# Side-Chain Replacements in a Minibinder for a BppU N-Terminal Domain-Containing Protein

The target was the BppU N-terminal domain-containing protein from *Ligaoa zhengdingensis*.

Target sequence: MQITGTDIQMTRGDTERIVVRMTRDGEQVPFEAGATLYFTVKHSLYEQDEDKLIGKTVTAFSGGEAVVQIDPDDTKSLSFGTYYYDIQYTSADGEVTTIVPASAFELLPEVTYE

Starting minibinder, the first baseline: RPEIFELVSKSVLPDGTEVSVFRAIYTNREATAFARDPDNAEITFRMRDPNGDPFDVVIEFERLQ

The two are predicted to dock like this:
Amino acid sequence: MQITGTDIQMTRGDTERIVVRMTRDGEQVPFEAGATLYFTVKHSLYEQDEDKLIGKTVTAFSGGEAVVQIDPDDTKSLSFGTYYYDIQYTSADGEVTTIVPASAFELLPEVTYE
Amino acid sequence: RPEIFELVSKSVLPDGTEVSVFRAIYTNREATAFARDPDNAEITFRMRDPNGDPFDVVIEFERLQ
């Protein structure tokens, strides 16, 4: 997985892990117990979440980290090109906050043929 | 999800750090992203809580075998 600014690129069919943590004043702070983290990929910035192409939900925050794993089945049926990802955090009380603004998620062809 | 962010500006600091500023269309929440190096696989987003106090969201991209 490669990063350009806030945009990410991955090879279709790869397994990738995105580790999310929060800090305040340089120190790690825990995710709220009962909170949920959502990783969402859509065709465009303006599509509704019900039209999402990839949706990952994290409710376990071992070591203060939320791990989003993208599996081969998540991407193998998608066309190559540019999509958009964001990350939202839902508190235990149901308050939804975007914690990573939507950025490009580029899906690249597999290179290994030789 | 009602909160839609748009990219407002993008700049590069002298040390190569890319700085992107986002603003939510309806709430005017700002988010600032710092990406130092394409090979570092880390992005820091500076966000604000409802009280206006800053906190950072750090995203690391781990390679699997």

Structures and binding effects alike were computed, and however plausible they look, none was measured.

## The last strand and the two chain ends

Predicted affinity for the V58I and L64V variant went down. Binder V58, on strand 5, paired backbone to backbone with target R21 and packed against it; I58 did the same. Binder L64, in the C-terminal tail, rested on target T15 and R17, and so did V64. The differences lay elsewhere: binder R29 lost its hydrogen bond to the backbone of target T98, M47 left target I99, and F55 left target M22, while I59 gained contact with target V20. The edited positions therefore did not explain the drop. The baseline kept V58 and L64.

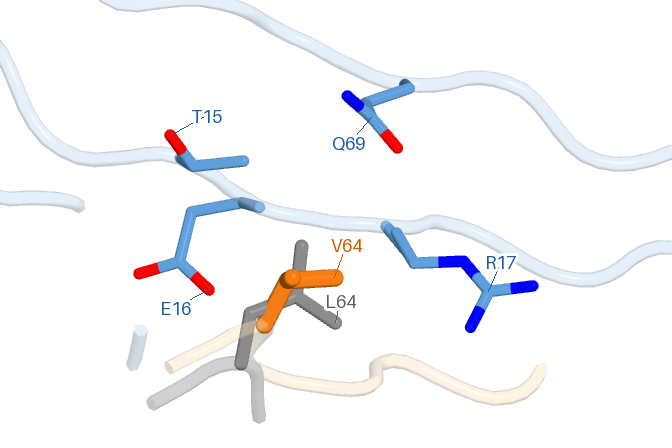
Close-up of L64V with target residues T15, E16, R17 and Q69; the old side chain is gray, the new one orange and the target's residues blue. Each close-up shows one of several predicted models, with close polar atoms joined by dashes; a bond that most other predictions lack is treated as absent in the text.

Per the model, R1S with K10R probably enhanced recognition of the target, by a plain margin. Binder R1, at the N-terminus, had formed a salt bridge with target D49 and a hydrogen bond with target Q88; S1 gave these up for a faint touch on target V96. On strand 1, K10 had held no steady contact, whereas R10 formed a salt bridge with target D7 and a hydrogen bond with target T6. The new charge pairing may have outweighed the losses at position 1, though the two replacements were not separated. S1 and R10 entered the new baseline.

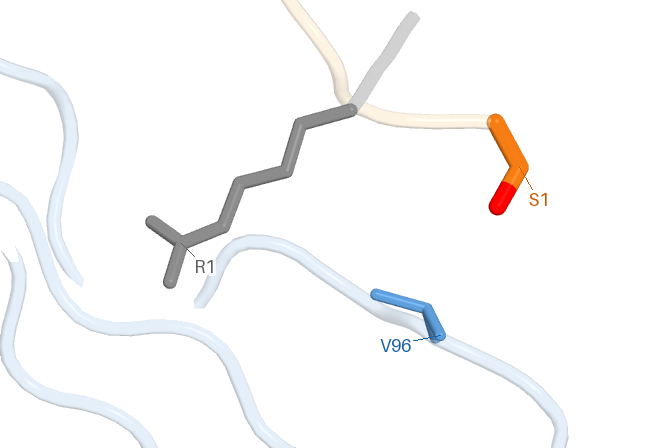
Close-up of R1S with target residue V96, the old binder laid onto the new pose.

Consider V58A with E62R, which tended to worsen binding in the predictions. A58 kept the backbone pairing with target R21 but lost the side-chain packing on it. Binder E62, just past strand 5, had formed a salt bridge with target R17; R62 kept its backbone bond to R17 and its packing on target V19, but put a positive charge close to target R21. Repulsion between like charges is a likely contributor, although the smaller side chain at 58 may also have mattered. The baseline was unchanged.

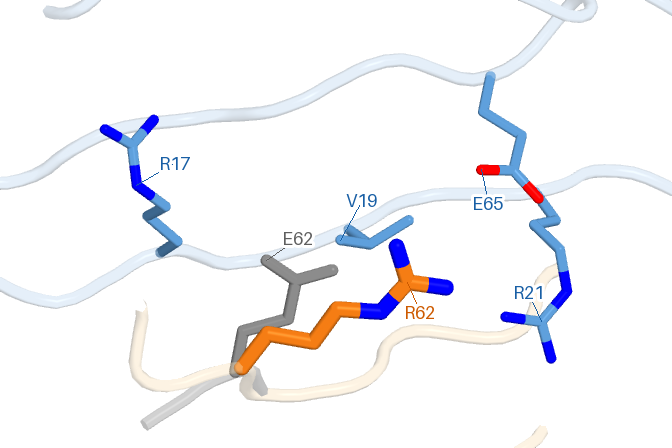
Close-up of E62R with target residues R17, V19, R21 and E65.

## The middle strands

Predicted affinity for the R29E and I43A variant went down sharply. In the baseline, binder R29 on strand 3 used its side chain to hydrogen-bond the backbone of target T98, and I43 on strand 4 packed against target I3 and T6. The model gave no trustworthy bound arrangement for the variant, so its new contacts could not be read. One plausible factor is that alanine offers much less nonpolar surface than isoleucine beside target I3. R29 and I43 stayed.

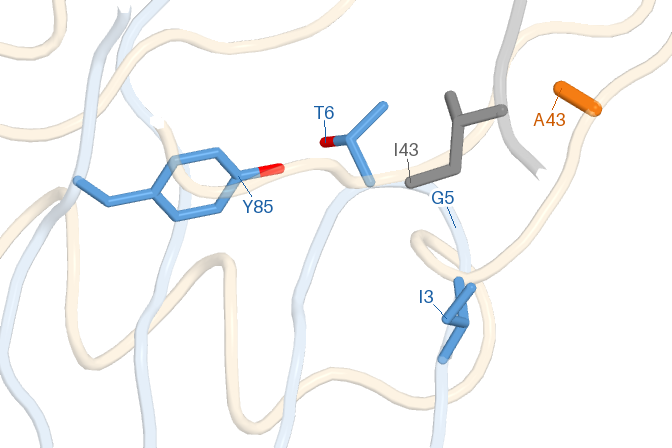
Close-up of I43A with target residues I3, G5, T6 and Y85, the variant laid onto the earlier design's pose.

Per the model, E42W with V58Q probably impaired recognition of the target. Binder E42, on strand 4, had formed a salt bridge with target R21; W42 only grazed target I3. Q58 preserved the backbone pairing with R21 but not the packing, and binder R29 also lost its bond to target T98. Replacing an acid with a neutral side chain opposite an arginine probably cost favorable charge pairing, though Q58 could have shared in the effect. Neither replacement was carried forward.

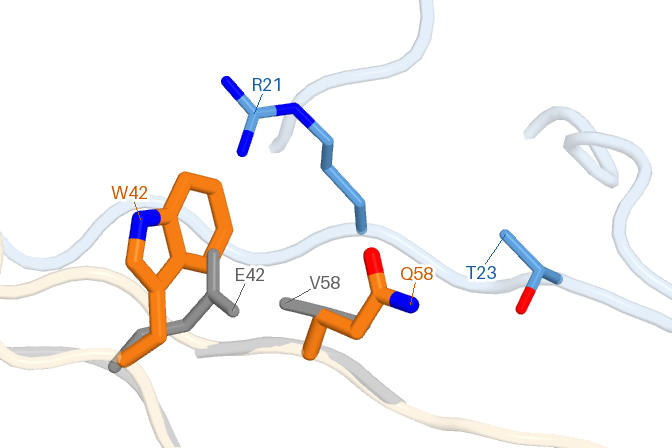
Close-up of V58Q and E42W with target residues R21 and T23.

Consider F5L with R29K, which tended to worsen binding by a large predicted margin. Binder F5, on strand 1, had packed on target T98 and P101, while R29 bonded to the backbone of T98. No reliable pose emerged for the pair, leaving the fate of both contacts unknown. Leucine is smaller than phenylalanine and has no aromatic ring, so weaker packing near P101 is a reasonable inference. Lysine kept the positive charge at 29, and its share of the result could not be isolated. F5 and R29 remained in the baseline.

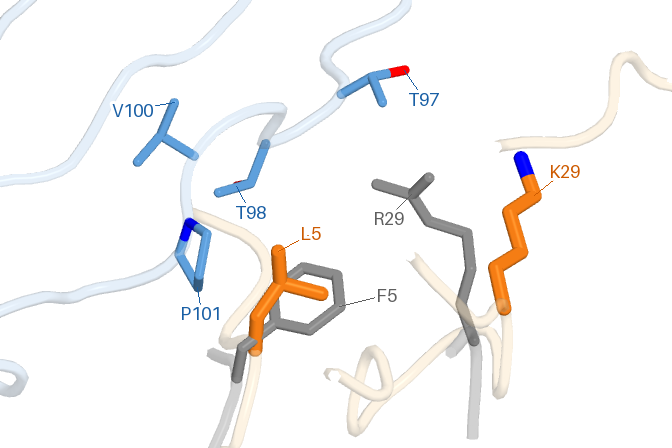
Close-up of F5L and R29K with target residues T97, T98, V100 and P101.

Predicted affinity for the E3Q, S20K, F45V and D53N variant went down by a wide margin. Three of these binder positions had made only light contact: E3 with target T97 and T98, S20 with G5 and T6, and D53 with R24. F45, on strand 4, had been more engaged, packing on target T6, V100 and P101. The variant's placement was too uncertain to show what replaced those contacts. Valine's smaller nonpolar surface at 45 may have contributed, but four changes came together. The baseline stood.

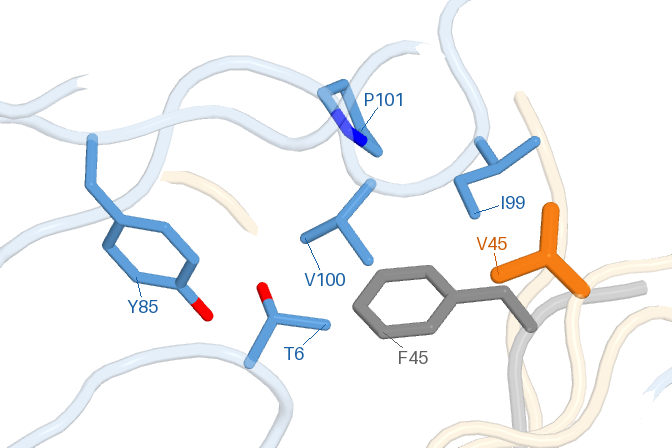
Close-up of F45V with target residues T6, Y85, I99, V100 and P101.

## Charged positions and the last strand

Per the model, R10F, E18D, E42D and E60L together probably impaired recognition of the target, and severely. The baseline's R10 was paired with target D7, E18 on strand 2 bonded to the backbone of target G5, and both E42 and E60 formed salt bridges with target R21. E60, on strand 5, also paired backbone to backbone with target V19. The variant had no dependable bound pose. Phenylalanine at 10 and leucine at 60 each removed a charge opposite an oppositely charged target residue, a likely though unseparated cost. Aspartate kept the charge at 18 and 42 on a shorter side chain. All four original residues were retained.

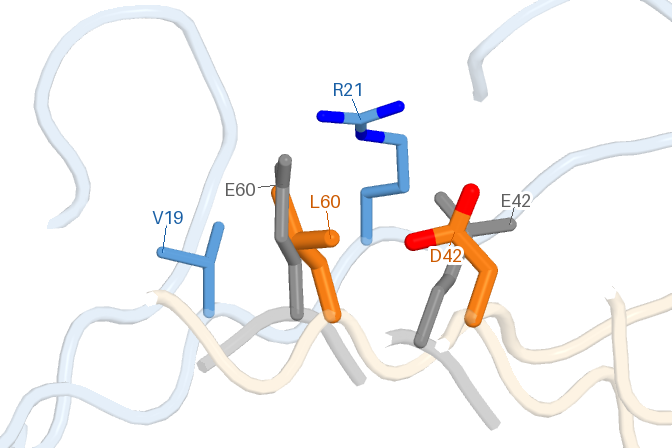
Close-up of E60L and E42D with target residues V19 and R21.

Consider R10K with F61Y, which tended to worsen binding, by a large margin in the predictions. K10 merely brushed target D7, without arginine's salt bridge or its bond to target T6. Y61, on strand 5, kept the packing of F61 on target M1, I3, I8 and I18, and added a hydrogen bond to target Y85. Nearby, binder E18 and A35 no longer packed on target G5, nor F22 on T6, while E62 gained packing on target R17. The weakened polar contacts at 10 offer a tentative explanation; the tyrosine's contacts alone would not have suggested so large a fall. The baseline kept R10 and F61.

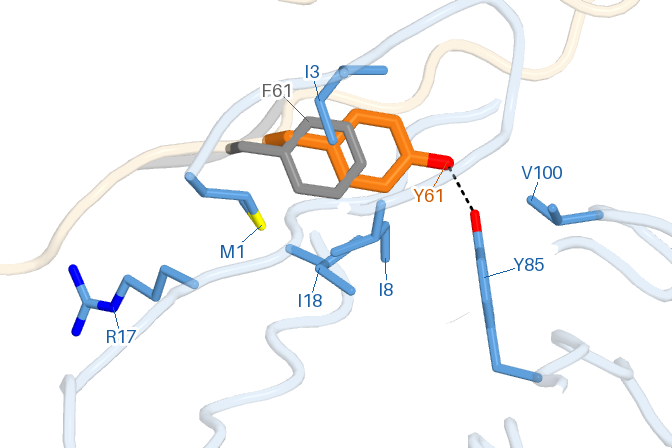
Close-up of F61Y with target residues M1, I3, I8, R17, I18, Y85 and V100.

Predicted affinity for the R10Q and E62W variant went down, again by a large amount. Glutamine is polar but uncharged, so it could not keep the salt bridge that R10 made with target D7. Tryptophan at 62 likewise removed the acid that had faced target R17, in a spot where the baseline also packed on target V19. Because the predicted placement was unreliable, neither new side chain could be assigned a contact. Lost charge pairing is the simplest inference, with the two positions left unseparated. Both replacements were dropped.

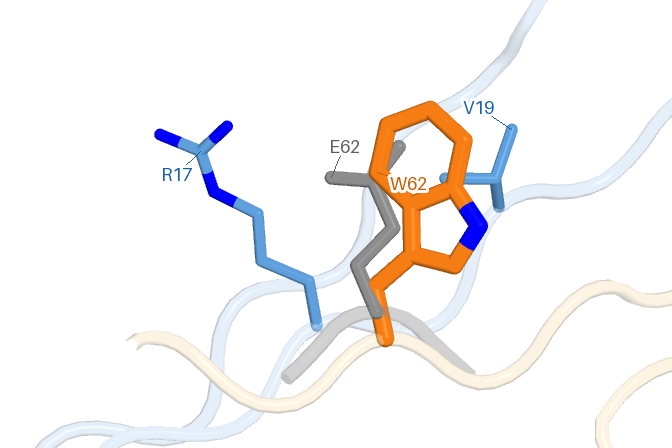
Close-up of E62W with target residues R17 and V19.

Per the model, A33K, M47A, D53E and E60Q probably impaired recognition of the target to a large degree. Binder A33 on strand 3 had lightly touched target T6, and D53 at the start of strand 5 had lightly touched target R24. M47 on strand 4 packed on target I99, and E60 formed both its salt bridge with target R21 and its backbone pairing with target V19. The model could not place the variant with confidence. Neutral glutamine could not supply the charge that E60 had offered to R21, which may explain part of the fall. The baseline did not change.

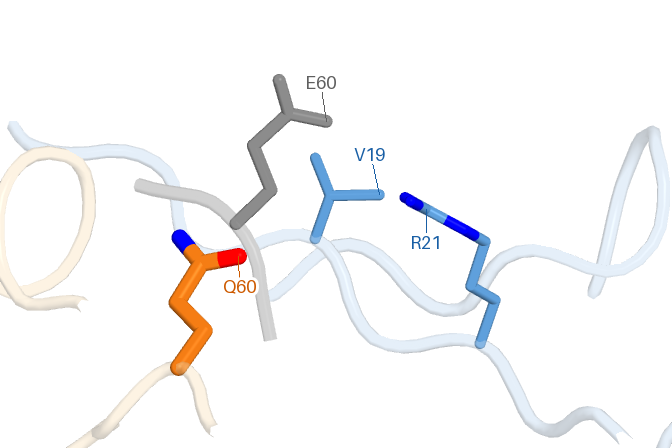
Close-up of E60Q with target residues V19 and R21, the variant laid onto the earlier design's pose.

## The N-terminal strand and its neighbors

Consider E3L, R10H, A31I and I43V, which tended to worsen binding strongly in the predictions. H10 held no steady target contact, so the salt bridge with target D7 and the bond to T6 were both gone. V43 touched target I3, G5 and T6 only lightly, where I43 had packed on I3 and T6. L3 still brushed target T98, and I31 on strand 3 gained packing on target P101. Elsewhere, E62 gained packing on target R17 and E18 lost its packing on G5. The added contact at 31 evidently did not compensate; the missing charge pair at 10 is a likely contributor. The baseline was left as it was.

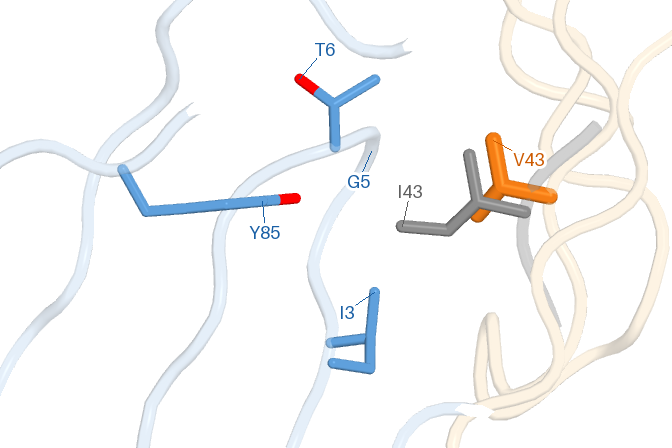
Close-up of I43V with target residues I3, G5, T6 and Y85.

Predicted affinity for the E6A, F45Y, V58G and L64F variant went down steeply. The baseline's E6, on strand 1, hydrogen-bonded target Y46; F45 packed on target T6, V100 and P101; V58 packed on and paired with target R21; and L64 packed on target T15 and R17. No credible pose was available to show the new contacts. Glycine has no side chain with which to pack on R21, one probable loss among four simultaneous changes. None of them was kept.

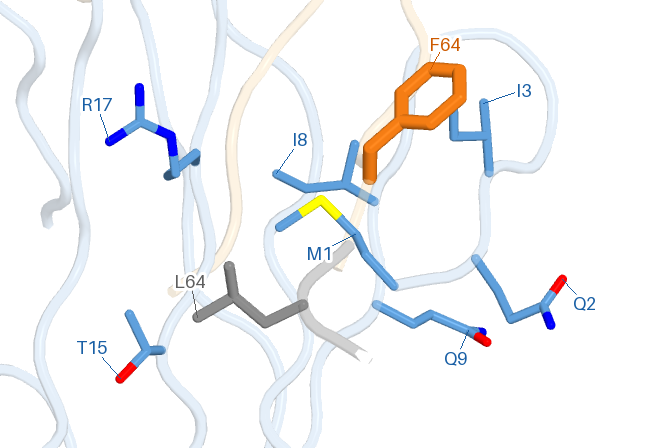
Close-up of L64F with target residues M1, Q2, I3, I8, Q9, T15 and R17, the variant laid onto the earlier design's pose.

Per the model, R29V with A35D probably impaired recognition of the target by a wide margin. Both positions lie on strand 3. R29 had bonded to the backbone of target T98, and A35 had packed its small side chain on target G5. The variant's bound arrangement was too doubtful to interpret. Aspartate put a charge where a small nonpolar residue had fitted, which may have been unfavorable, but valine at 29 was changed at the same time. The baseline retained R29 and A35.

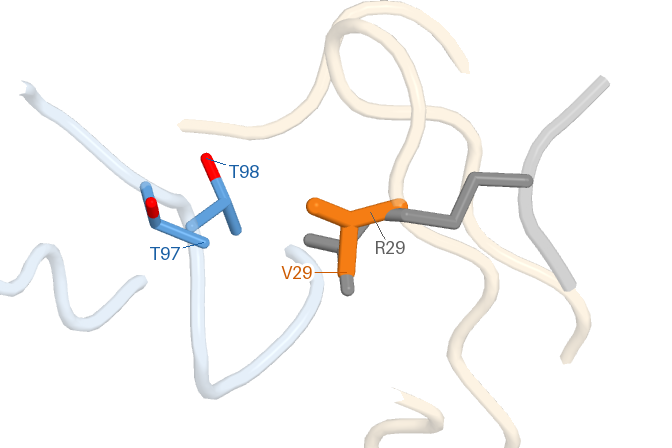
Close-up of R29V with target residues T97 and T98, the variant laid onto the earlier design's pose.

## Strand 5 and the surrounding surface

Consider P38D with I59L, which tended to improve binding, plainly so in the predictions. Binder P38, in a loop, had only grazed target I3, and D38 made no steady contact. On strand 5, I59 had packed on target V100; L59 reached target I18, V20 and V100. Binder P2 also gained packing on target Q88, and F55 on target M22, while R29 lost its bond to T98. Wider nonpolar contact around L59 is the likeliest reason, although D38 came with it. Both replacements joined the baseline.

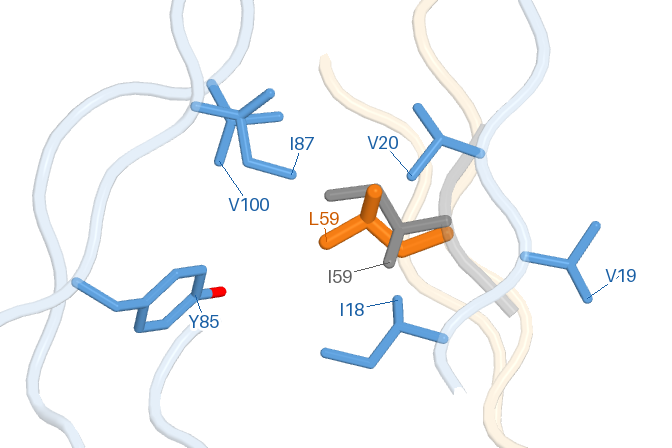
Close-up of I59L with target residues I18, V19, V20, Y85, I87 and V100.

Predicted affinity for the F5L, R10I, I43E and D56H variant went down heavily against this new baseline. F5 had packed on target T98 and P101, R10 had contacted target G5, T6 and D7, and I43 had packed on target I3 and T6. D56, on strand 5, had paired backbone to backbone with target T23. The model offered no secure view of the replacements. Glutamate at 43 would have set a charge beside nonpolar I3, a plausible penalty, but any of the four could have contributed. The baseline was kept.

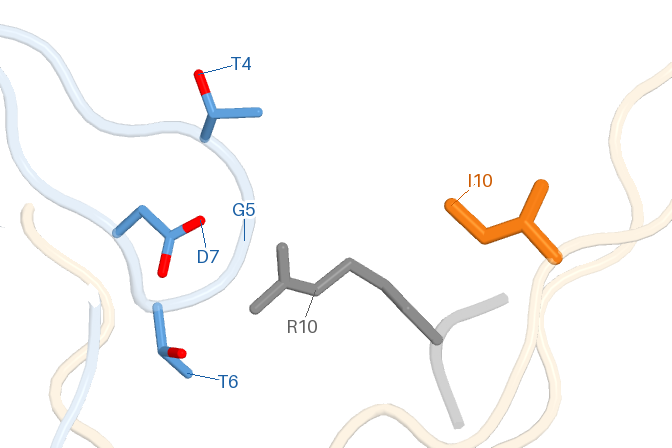
Close-up of R10I with target residues T4, G5, T6 and D7, the variant laid onto the earlier design's pose.

Per the model, S1D, E42R, I43F and D53E probably impaired recognition of the target, by a large margin. R42 replaced a salt bridge with a like charge close to target R21. F43 still packed on target I3 and T6, and E53 still touched R24 lightly, but D1 lost the faint contact with V96. R10 lost its bond to target T6 and M47 its packing on P101, even as R29 regained its bond to T98. Charge repulsion at 42 is a probable cause, though not an isolated one. None of the four replacements was adopted.

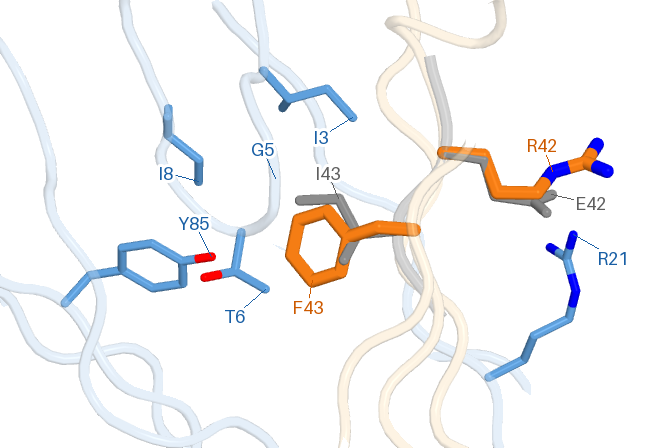
Close-up of I43F and E42R with target residues I3, G5, T6, I8, R21 and Y85.

Consider D49E with E62W, which tended to leave binding alone in the predictions. Binder E49, on strand 4, kept the salt bridge that D49 had made with target R24. W62 kept the backbone pairing with target R17 and the packing on V19, losing only the packing on R17. Preserved charge at 49 and largely preserved contacts at 62 fit the near-equal result. With no predicted gain, the baseline stayed the same.

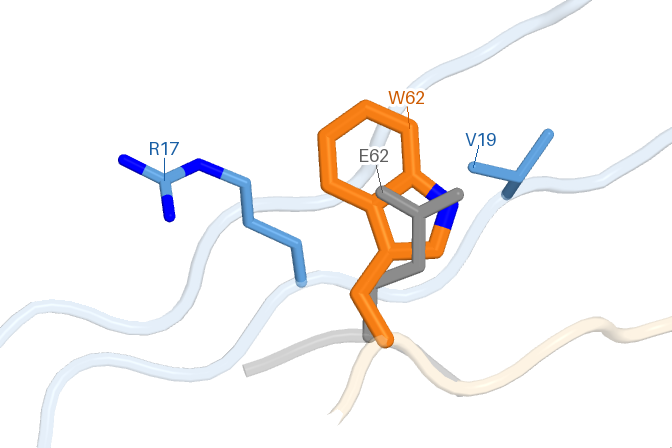
Close-up of E62W with target residues R17 and V19.

Predicted affinity for the S20T, P50K, V58I and L64V variant went up, by a plain margin. On strand 2, S20 had only grazed target G5 and T6, whereas T20 packed on T6. I58 kept its pairing and packing with target R21 and added contact with T23; nearby, V57 gained packing on target M22. K50 made no steady contact, as P50 had not, and V64 lost the tail's packing on target T15 and R17. The slightly larger side chains at 20 and 58 may have helped by adding contact. V58I and L64V had fared worse together in the starting design, so their effect appeared to depend on the surrounding residues. All four replacements were accepted.

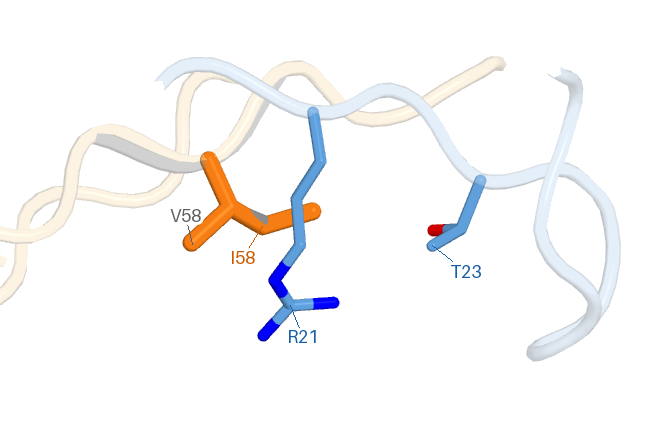
Close-up of V58I with target residues R21 and T23.

This variant was the best design overall, with predicted binding far stronger than that of the starting minibinder.

Final design: SPEIFELVSRSVLPDGTEVTVFRAIYTNREATAFARDDDNAEITFRMRDKNGDPFDVILEFERVQ

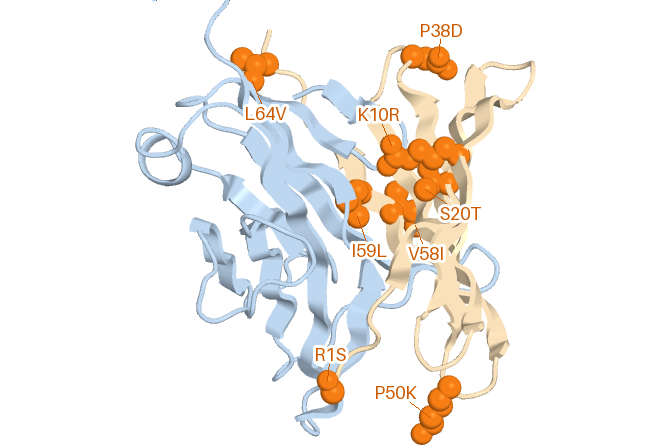
The whole final complex, with the target pale blue, the binder pale orange, and the side chains that differ from the start shown as orange spheres.

## What this target wants from a binder

The predictions favored arginine at binder position 10, facing target D7 and T6. Lysine, glutamine, histidine, phenylalanine and isoleucine there all belonged to much weaker variants, though always alongside other changes. Acids suited positions 42 and 60, both facing target R21. Positive charge near that arginine was best avoided, as the variants with arginine at 42 or 62 suggested. Position 62 was otherwise less clear: tryptophan was neutral in one pairing and part of a large loss in another.

Nonpolar side chains carried much of the remaining interface. Phenylalanine at 5 and 45 served the surface around target P101, isoleucine at 43 met target I3 and T6, and leucine at 59 spanned target I18, V20, I87 and V100. Smaller replacements at 5, 43 and 45, and a charge at 43, appeared only in much weaker variants, but none was tested alone. F61 also filled a nonpolar site; tyrosine kept its contacts, so the fall seen with it remained unexplained. At 58, isoleucine was favored in the final setting, while alanine, glutamine and glycine came with losses.

Small side chains suited the area near target G5 and T6, with alanine at 35 and threonine at 20. R29 deserves caution: every replacement there accompanied a large loss, yet its bond to target T98 was absent from the final design. Positions 1, 38, 50 and 64 made little or no steady contact in that design, so they offered weaker guidance about what the target prefers.